# Reading a nanobody interface, side chain by side chain

The surface this nanobody covers is mostly helical, mixing hydrophobic and charged side chains beside a loop. It belongs to an ATP-binding protein from Mycobacteriaceae.

Target sequence: MAQPDTPYVLNTTTGPETLNAIQQTLDHVWSAHDIPEMVRMYMDLAVGEIGANIIEHSGGGKPVHLRMEVRVLPESIQAIFTDDGRPSPIDLSEAEMPDGFSERGRGLAIAHRVLDELSYRRDSDGNHWTLVRSRAE

Starting nanobody: EVQLVESGGGLVQPGGSLTLSCAASGFTSPPTWTAWYRQAPGKKRELVAGIGRRGRLHYMDSVKGRFTISRDNAKNSVYLQMNSLRAEDTAVYYCATLSVEGGIVLDVWGQGTLVTVSS

Predicted starting complex, target first:
Amino acid sequence: MAQPDTPYVLNTTTGPETLNAIQQTLDHVWSAHDIPEMVRMYMDLAVGEIGANIIEHSGGGKPVHLRMEVRVLPESIQAIFTDDGRPSPIDLSEAEMPDGFSERGRGLAIAHRVLDELSYRRDSDGNHWTLVRSRAE
Amino acid sequence: EVQLVESGGGLVQPGGSLTLSCAASGFTSPPTWTAWYRQAPGKKRELVAGIGRRGRLHYMDSVKGRFTISRDNAKNSVYLQMNSLRAEDTAVYYCATLSVEGGIVLDVWGQGTLVTVSS
């Protein structure tokens, strides 16, 4: 590998197989790097919840274009999702995370709990989700 | 109130098998993540295997091919089938969940069940 910080990238249109493709991409990352098992599991969990949220909700019932980038950095693991779906109404500040009773809200709450950073922004290029977890157990 | 109760631990010879059970009660929604951890004397607690609500499986490398985690939603139970046991598998095994109850993320742990692998 020419650069250890080269991202692992998934580019796809969402469909029934997309969550499996996300999981396979993460498996490739874990096979190539010595990451503590608990960190791998928490990242798998968080990436799965955010990925499922995009697949299930961002298109309003239609497929969207989804890009996922995963980087293994010296102190952390970073996943970035980009999609061209509709804006998400979710505010991820601690004061603005009230919907823990819906399946969507429960998944977002769990992802927020297990990550050091979970953020969302919308711009002219679409939706962007940033997920960061420390590599320390 | 939510509870996890482990069972199935015991004394077994190397090469033997055990099935651990984790029975859940008091949850109003399915746990998002359920996992088995273990702690041997003098060592840190370590993740053994986990299962997510969408079926994602995770195993520590040293147990892959020997241990199988599974879930029976009708019985609110998660199982760890342990085959080809080795002395290094000796530990107290804990079941734990991440779930959301009453709008809060709960990290729930059982009391543990002892597995001893010895000739």

All structures and binding outcomes here are computed, and none has been measured. Numbering runs sequentially along each chain, without an antibody scheme. Each step mutates the parent sequence, meaning the best binder so far, and is judged against it. CDR1, CDR2 and CDR3 are the nanobody's binding loops.

## 1. Position 102

Problem: Gly102 in CDR3 grazes target Phe101. What does aspartate in place of Gly102 do?

Solution: Predicted binding is essentially unchanged, and the parent sequence stays. Aspartate also only grazes Phe101, so its charge apparently finds nothing to work with.

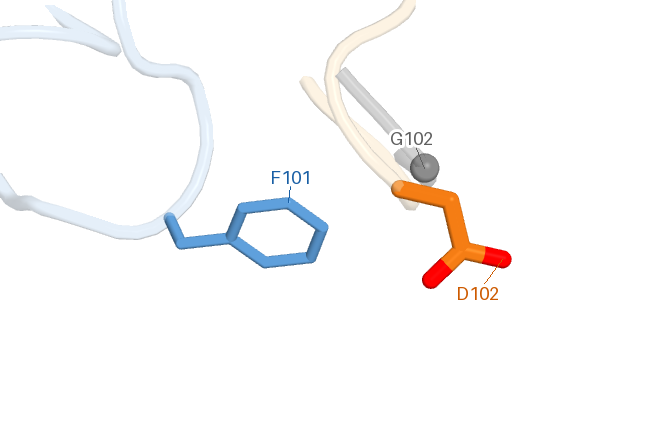
Aspartate (orange) in place of Gly102 (gray), with target Phe101 (blue). The close-ups each come from a single predicted structure, whose polar contacts are dashed; the text follows the consensus of the predictions, so the two can differ.

## 2. Position 52

Problem: Gly52 in CDR2 makes no lasting contact with the target. Does asparagine in place of Gly52 matter?

Solution: Computed binding goes up, and the mutation is carried forward. Asn52 merely brushes target Leu45, too little to explain the gain.

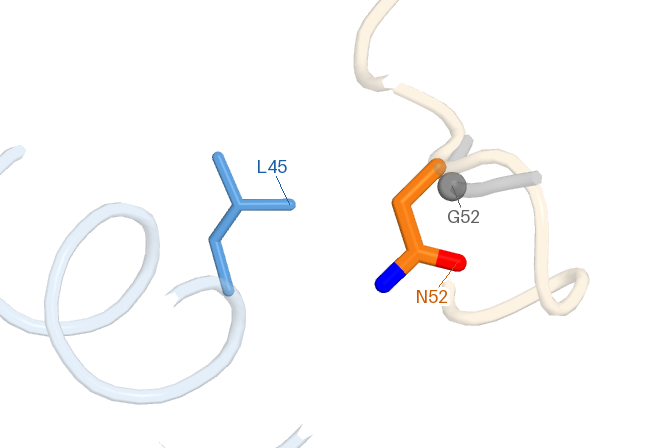
Asparagine in place of Gly52, with target Leu45.

## 3. Position 32

Problem: Thr32 in CDR1 rests against target Leu45 and Ile110. How does tyrosine in place of Thr32 fare?

Solution: Predicted affinity increases, and Tyr32 joins the parent sequence. It keeps those contacts and also reaches target Glu49, Arg106 and Gly107, while binder Asp107 gains a salt bridge to target Arg113. Either the wider coverage or the new charge pair could contribute.

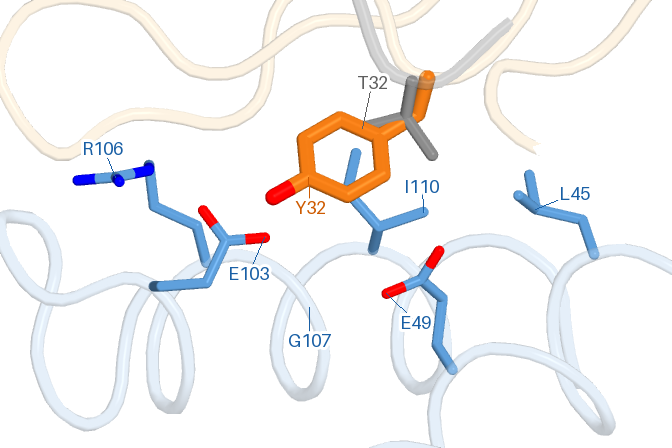
Tyrosine in place of Thr32, with target Leu45, Glu49, Arg106, Gly107 and Ile110.

## 4. Position 54

Problem: Arg54 in CDR2 lies against target Leu19 and Gly48 and forms a salt bridge with Glu49. What follows from aspartate in place of Arg54?

Solution: The mutation is disfavored by the calculation and dropped. Asp54 has no stable target contact, and binder Leu47 loses target Met41. A short acid probably cannot span the gap, and Glu49 may repel it.

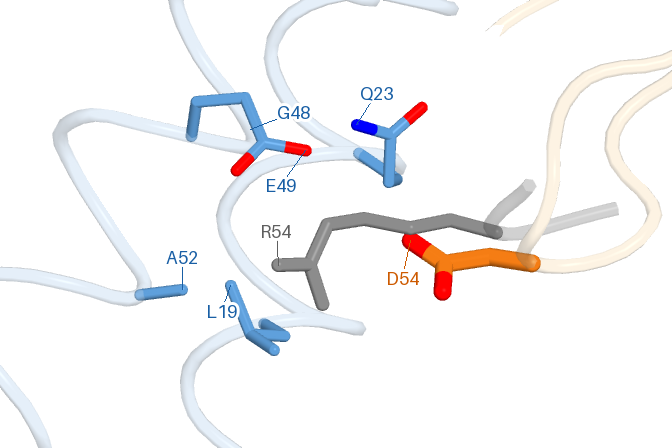
Aspartate in place of Arg54, with target Leu19, Gly48 and Glu49.

## 5. Positions 54 and 99

Problem: Arg54 still meets target Leu19, Gly48 and Glu49, while Ser99 in CDR3 skims target Ile110. What happens with phenylalanine in place of both Arg54 and Ser99?

Solution: Predicted binding is improved, and both mutations are kept. Phe54 covers target Leu19, Gly48, Glu49 and Ala52, whereas Phe99 only skims Ile110. The Arg54 salt bridge is gone, as is the one from binder Arg53 to target Glu103. Glycine and alanine leave room on a helix for a ring, which makes Phe54 a plausible contributor, but this step cannot separate the mutations.

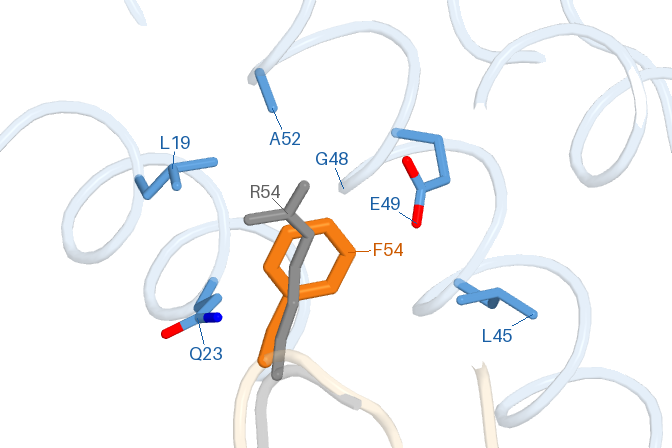
Phenylalanine in place of Arg54, with target Leu19, Gly48, Glu49 and Ala52.

## 6. Positions 35 and 98

Problem: Ala35 in CDR1 just reaches target Met41, and Leu98 in CDR3 leans on target Ile110. What comes of phenylalanine in place of Ala35 together with aspartate in place of Leu98?

Solution: Computed binding goes down sharply, so neither is kept. The binder shifts, with Phe35 against target Leu45 and Asp98 paired with target Arg106. CDR1 gains hydrogen bonds, but binder Trp33, Leu47 and Arg53 lose target Met41, Met38 and Glu49, respectively. Added bulk, a charge replacing a hydrophobic contact, or both may disturb the fit.

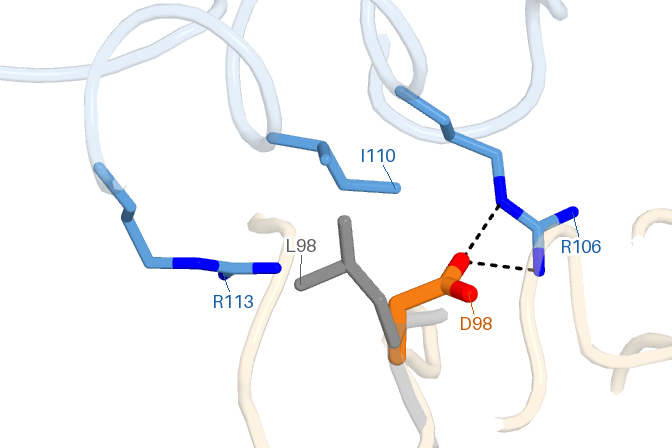
Aspartate in place of Leu98, with the old binder overlaid on the new pose and target Arg106, Ile110 and Arg113 drawn.

## 7. Position 33

Problem: Trp33 in CDR1 sits on target Met41 and Leu45. How does phenylalanine in place of Trp33 compare?

Solution: Predicted affinity holds about level, and Trp33 stays. Phenylalanine meets the same residues, suggesting that a smaller aromatic ring suffices on this hydrophobic patch.

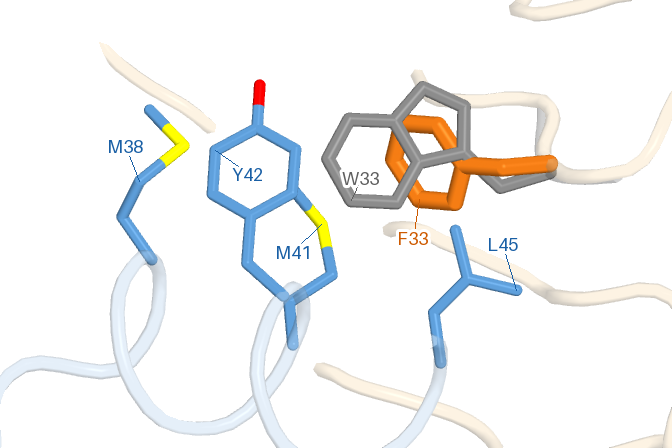
Phenylalanine in place of Trp33, with target Met38, Met41, Tyr42 and Leu45.

## 8. Position 105

Problem: Val105 in CDR3 nestles against target Ala109, Ile110 and Arg113, with a backbone hydrogen bond to that arginine. What does aspartate in place of Val105 bring?

Solution: It is predicted to impair binding and is set aside. Asp105 forms a salt bridge with Arg113 but gives up Ala109, Ile110 and the hydrogen bond. Binder Trp33 also loses target Leu45, and binder Leu47 loses target Met41. An exposed charge pair, competing with water, probably cannot repay the lost packing.

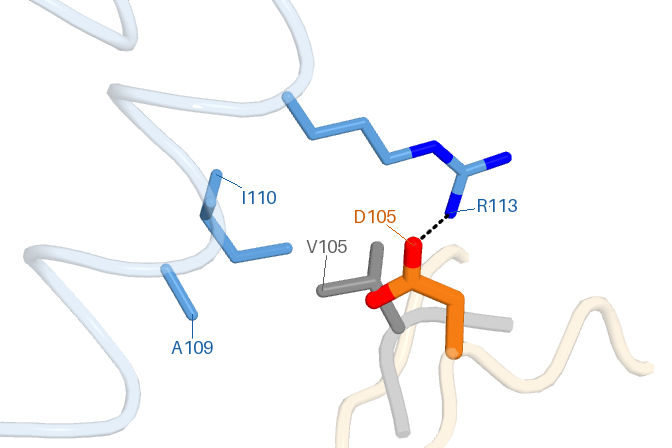
Aspartate in place of Val105, with target Ala109, Ile110 and Arg113.

## 9. Position 32

Problem: Tyr32 now lies across target Glu49, Arg106 and Ile110. What is the effect of serine in place of Tyr32?

Solution: Predicted binding is about unchanged, and the parent sequence keeps tyrosine. Serine retains only Ile110, but binder Ser29 picks up target Arg106 and binder Arg53 regains target Glu103. These contacts may compensate, or the advantage tyrosine shows in step 3 may depend on that earlier sequence.

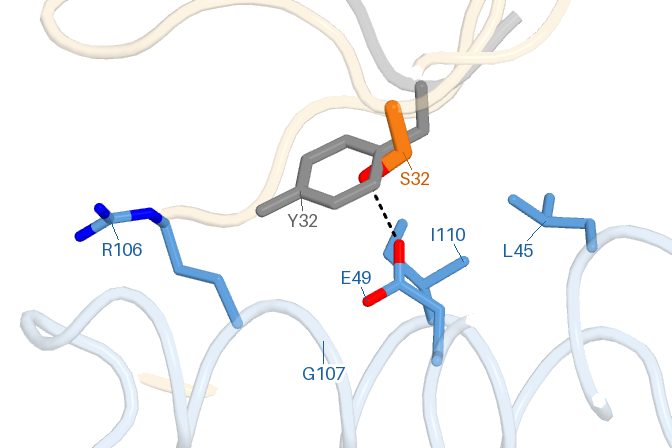
Serine in place of Tyr32, with target Glu49, Arg106 and Ile110.

## 10. Positions 56 and 98

Problem: Arg56 in CDR2 touches target Gln23 and forms salt bridges with Asp27 and Asp44, while binder Leu98 contacts target Ile110. What about histidine in place of Arg56 plus glutamate in place of Leu98?

Solution: The pair is strongly disfavored by the calculation and discarded. His56 hydrogen-bonds to Gln23 but pairs with neither aspartate. Glu98 only brushes target Tyr42, Ile110 and Val114, and binder Phe54 loses target Ala52. Lost salt bridges and lost packing could both be responsible.

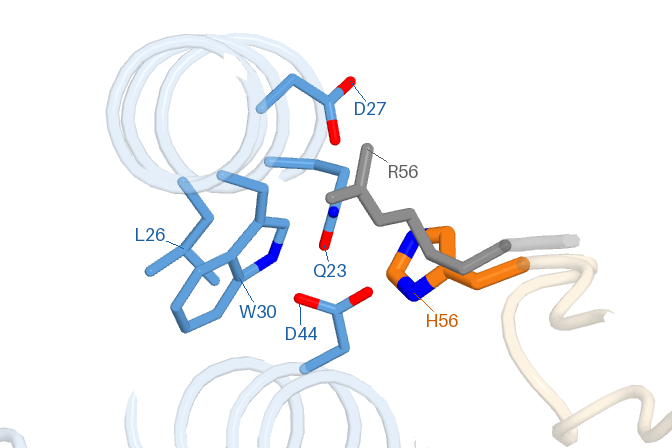
Histidine in place of Arg56, with target Gln23, Asp27 and Asp44.

## 11. Positions 56 and 102

Problem: Arg56 engages target Gln23, Asp27 and Asp44, and binder Gly102 grazes target Phe101. Where does glutamine in place of Arg56, with glutamate in place of Gly102, lead?

Solution: Predicted affinity decreases, and the parent sequence stands. Gln56 touches Gln23 and hydrogen-bonds to the backbone of target Leu19, while Glu102 settles against Phe101. Contacts elsewhere are gained and lost, with binder Leu98 leaving target Ile110. The missing Arg56 salt bridges are a likely cause, though neither mutation is isolated here.

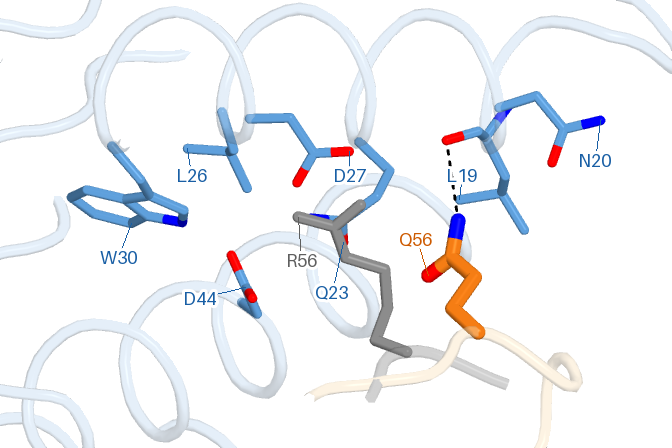
Glutamine in place of Arg56, with target Leu19, Gln23, Asp27 and Asp44.

## 12. Position 98

Problem: Leu98 presses against target Ile110. How does glutamine in place of Leu98 perform?

Solution: Predicted binding is reduced, so leucine remains. Gln98 makes only glancing contact with target Leu45, Ile110, Arg113 and Val114. This largely nonpolar spot seems to prefer a hydrophobic partner, consistent with steps 6 and 10.

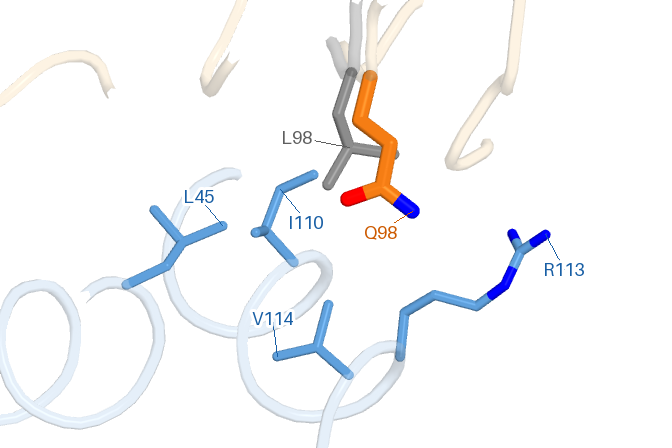
Glutamine in place of Leu98, with target Leu45, Ile110, Arg113 and Val114.

## 13. Position 32

Problem: Tyr32 contacts target Glu49, Arg106 and Ile110. What results from arginine in place of Tyr32?

Solution: Computed binding hardly moves, and tyrosine is retained. Arg32 forms salt bridges with target Glu49 and Glu103 and lies against Ile110 and the like-charged Arg106. Binder Arg53 regains Glu103, while binder Trp33 loses target Leu45. The gains and costs may roughly cancel.

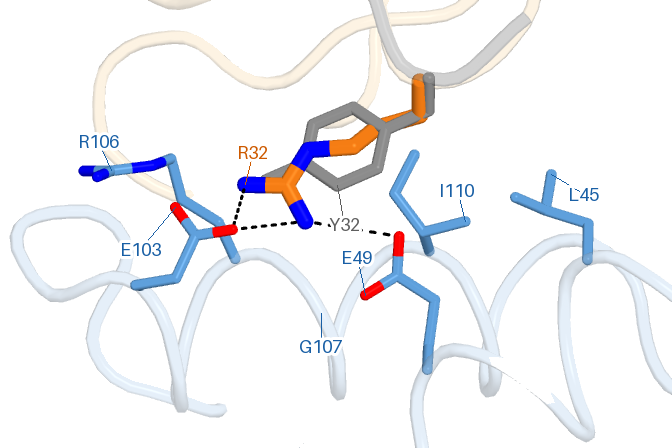
Arginine in place of Tyr32, with target Glu49, Glu103, Arg106 and Ile110.

## 14. Position 54

Problem: Phe54 covers target Leu19, Gly48, Glu49 and Ala52. What does isoleucine in place of Phe54 do?

Solution: Predicted affinity decreases steeply, and Phe54 stays. Isoleucine loses that whole patch and just grazes target Gln23. Hydrophobicity alone appears insufficient, probably because a branched side chain lacks the reach and flat face of the ring.

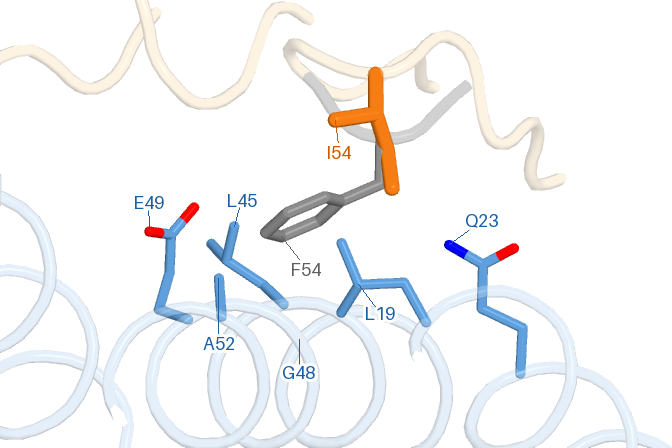
Isoleucine in place of Phe54, with target Leu19, Gln23, Gly48, Glu49 and Ala52.

## 15. Position 56

Problem: Arg56 rests on target Gln23 and pairs with Asp27 and Asp44. How does tyrosine in place of Arg56 fare?

Solution: Computed binding goes down, and the mutation is dropped. Tyr56 keeps Gln23 and hydrogen-bonds to target Asn20 and the Leu19 backbone, while binder Leu98 loses target Ile110. As with histidine and glutamine, hydrogen bonds seem a poor substitute for these salt bridges.

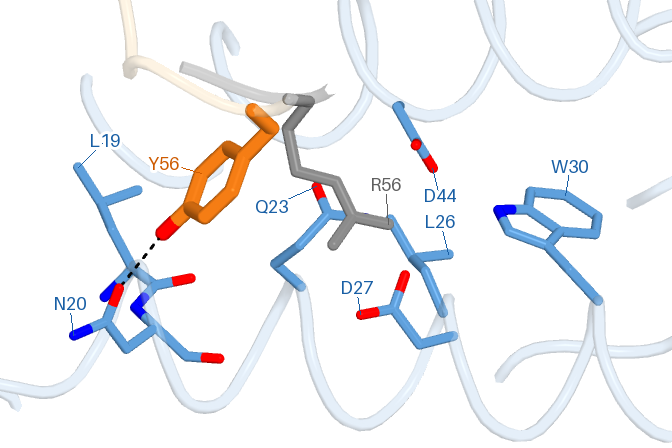
Tyrosine in place of Arg56, with target Leu19, Asn20, Gln23, Asp27 and Asp44.

## What this target wants

The best design carries Tyr32, Asn52, Phe54 and Phe99. Its predicted binding is greatly improved over the start, and its interface is modelled with confidence.

Final nanobody: EVQLVESGGGLVQPGGSLTLSCAASGFTSPPYWTAWYRQAPGKKRELVAGINRFGRLHYMDSVKGRFTISRDNAKNSVYLQMNSLRAEDTAVYYCATLFVEGGIVLDVWGQGTLVTVSS

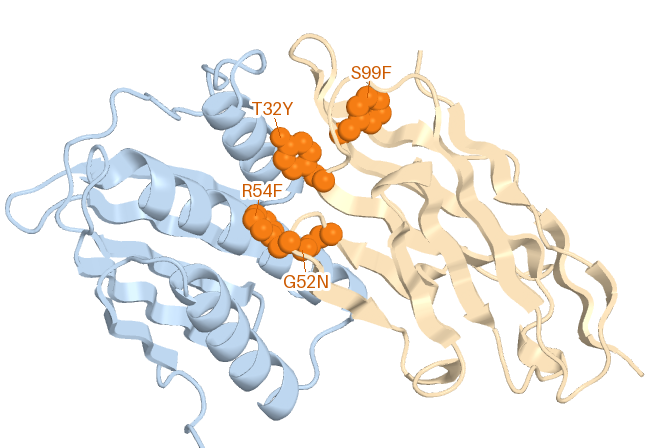
The final complex, with the target pale blue, the binder pale orange and side chains that differ from the start as orange spheres.

In CDR2, the predictions favor an aromatic ring at binder position 54, over target Gly48 and Ala52, and arginine at 56, facing target Asp27 and Asp44. In CDR3, they favor the hydrophobic Leu98 and Val105 around target Ile110. Binder position 33 covers target Met41 and Leu45 with either tryptophan or phenylalanine, while the framework's Tyr37 and Leu47, never varied, rest on target Met38.

Elsewhere on the binder, asparagine is preferred to glycine at 52 for unclear reasons, and Phe99 is never tested alone. Position 32 accepts tyrosine, serine or arginine about equally in the final sequence.

The calculations argue against aspartate or isoleucine at 54, giving up the positive charge at 56, polar residues at 98 and aspartate at 105. On this surface, a new salt bridge or hydrogen bond is not expected to help when it costs well-fitted packing or established charge pairs.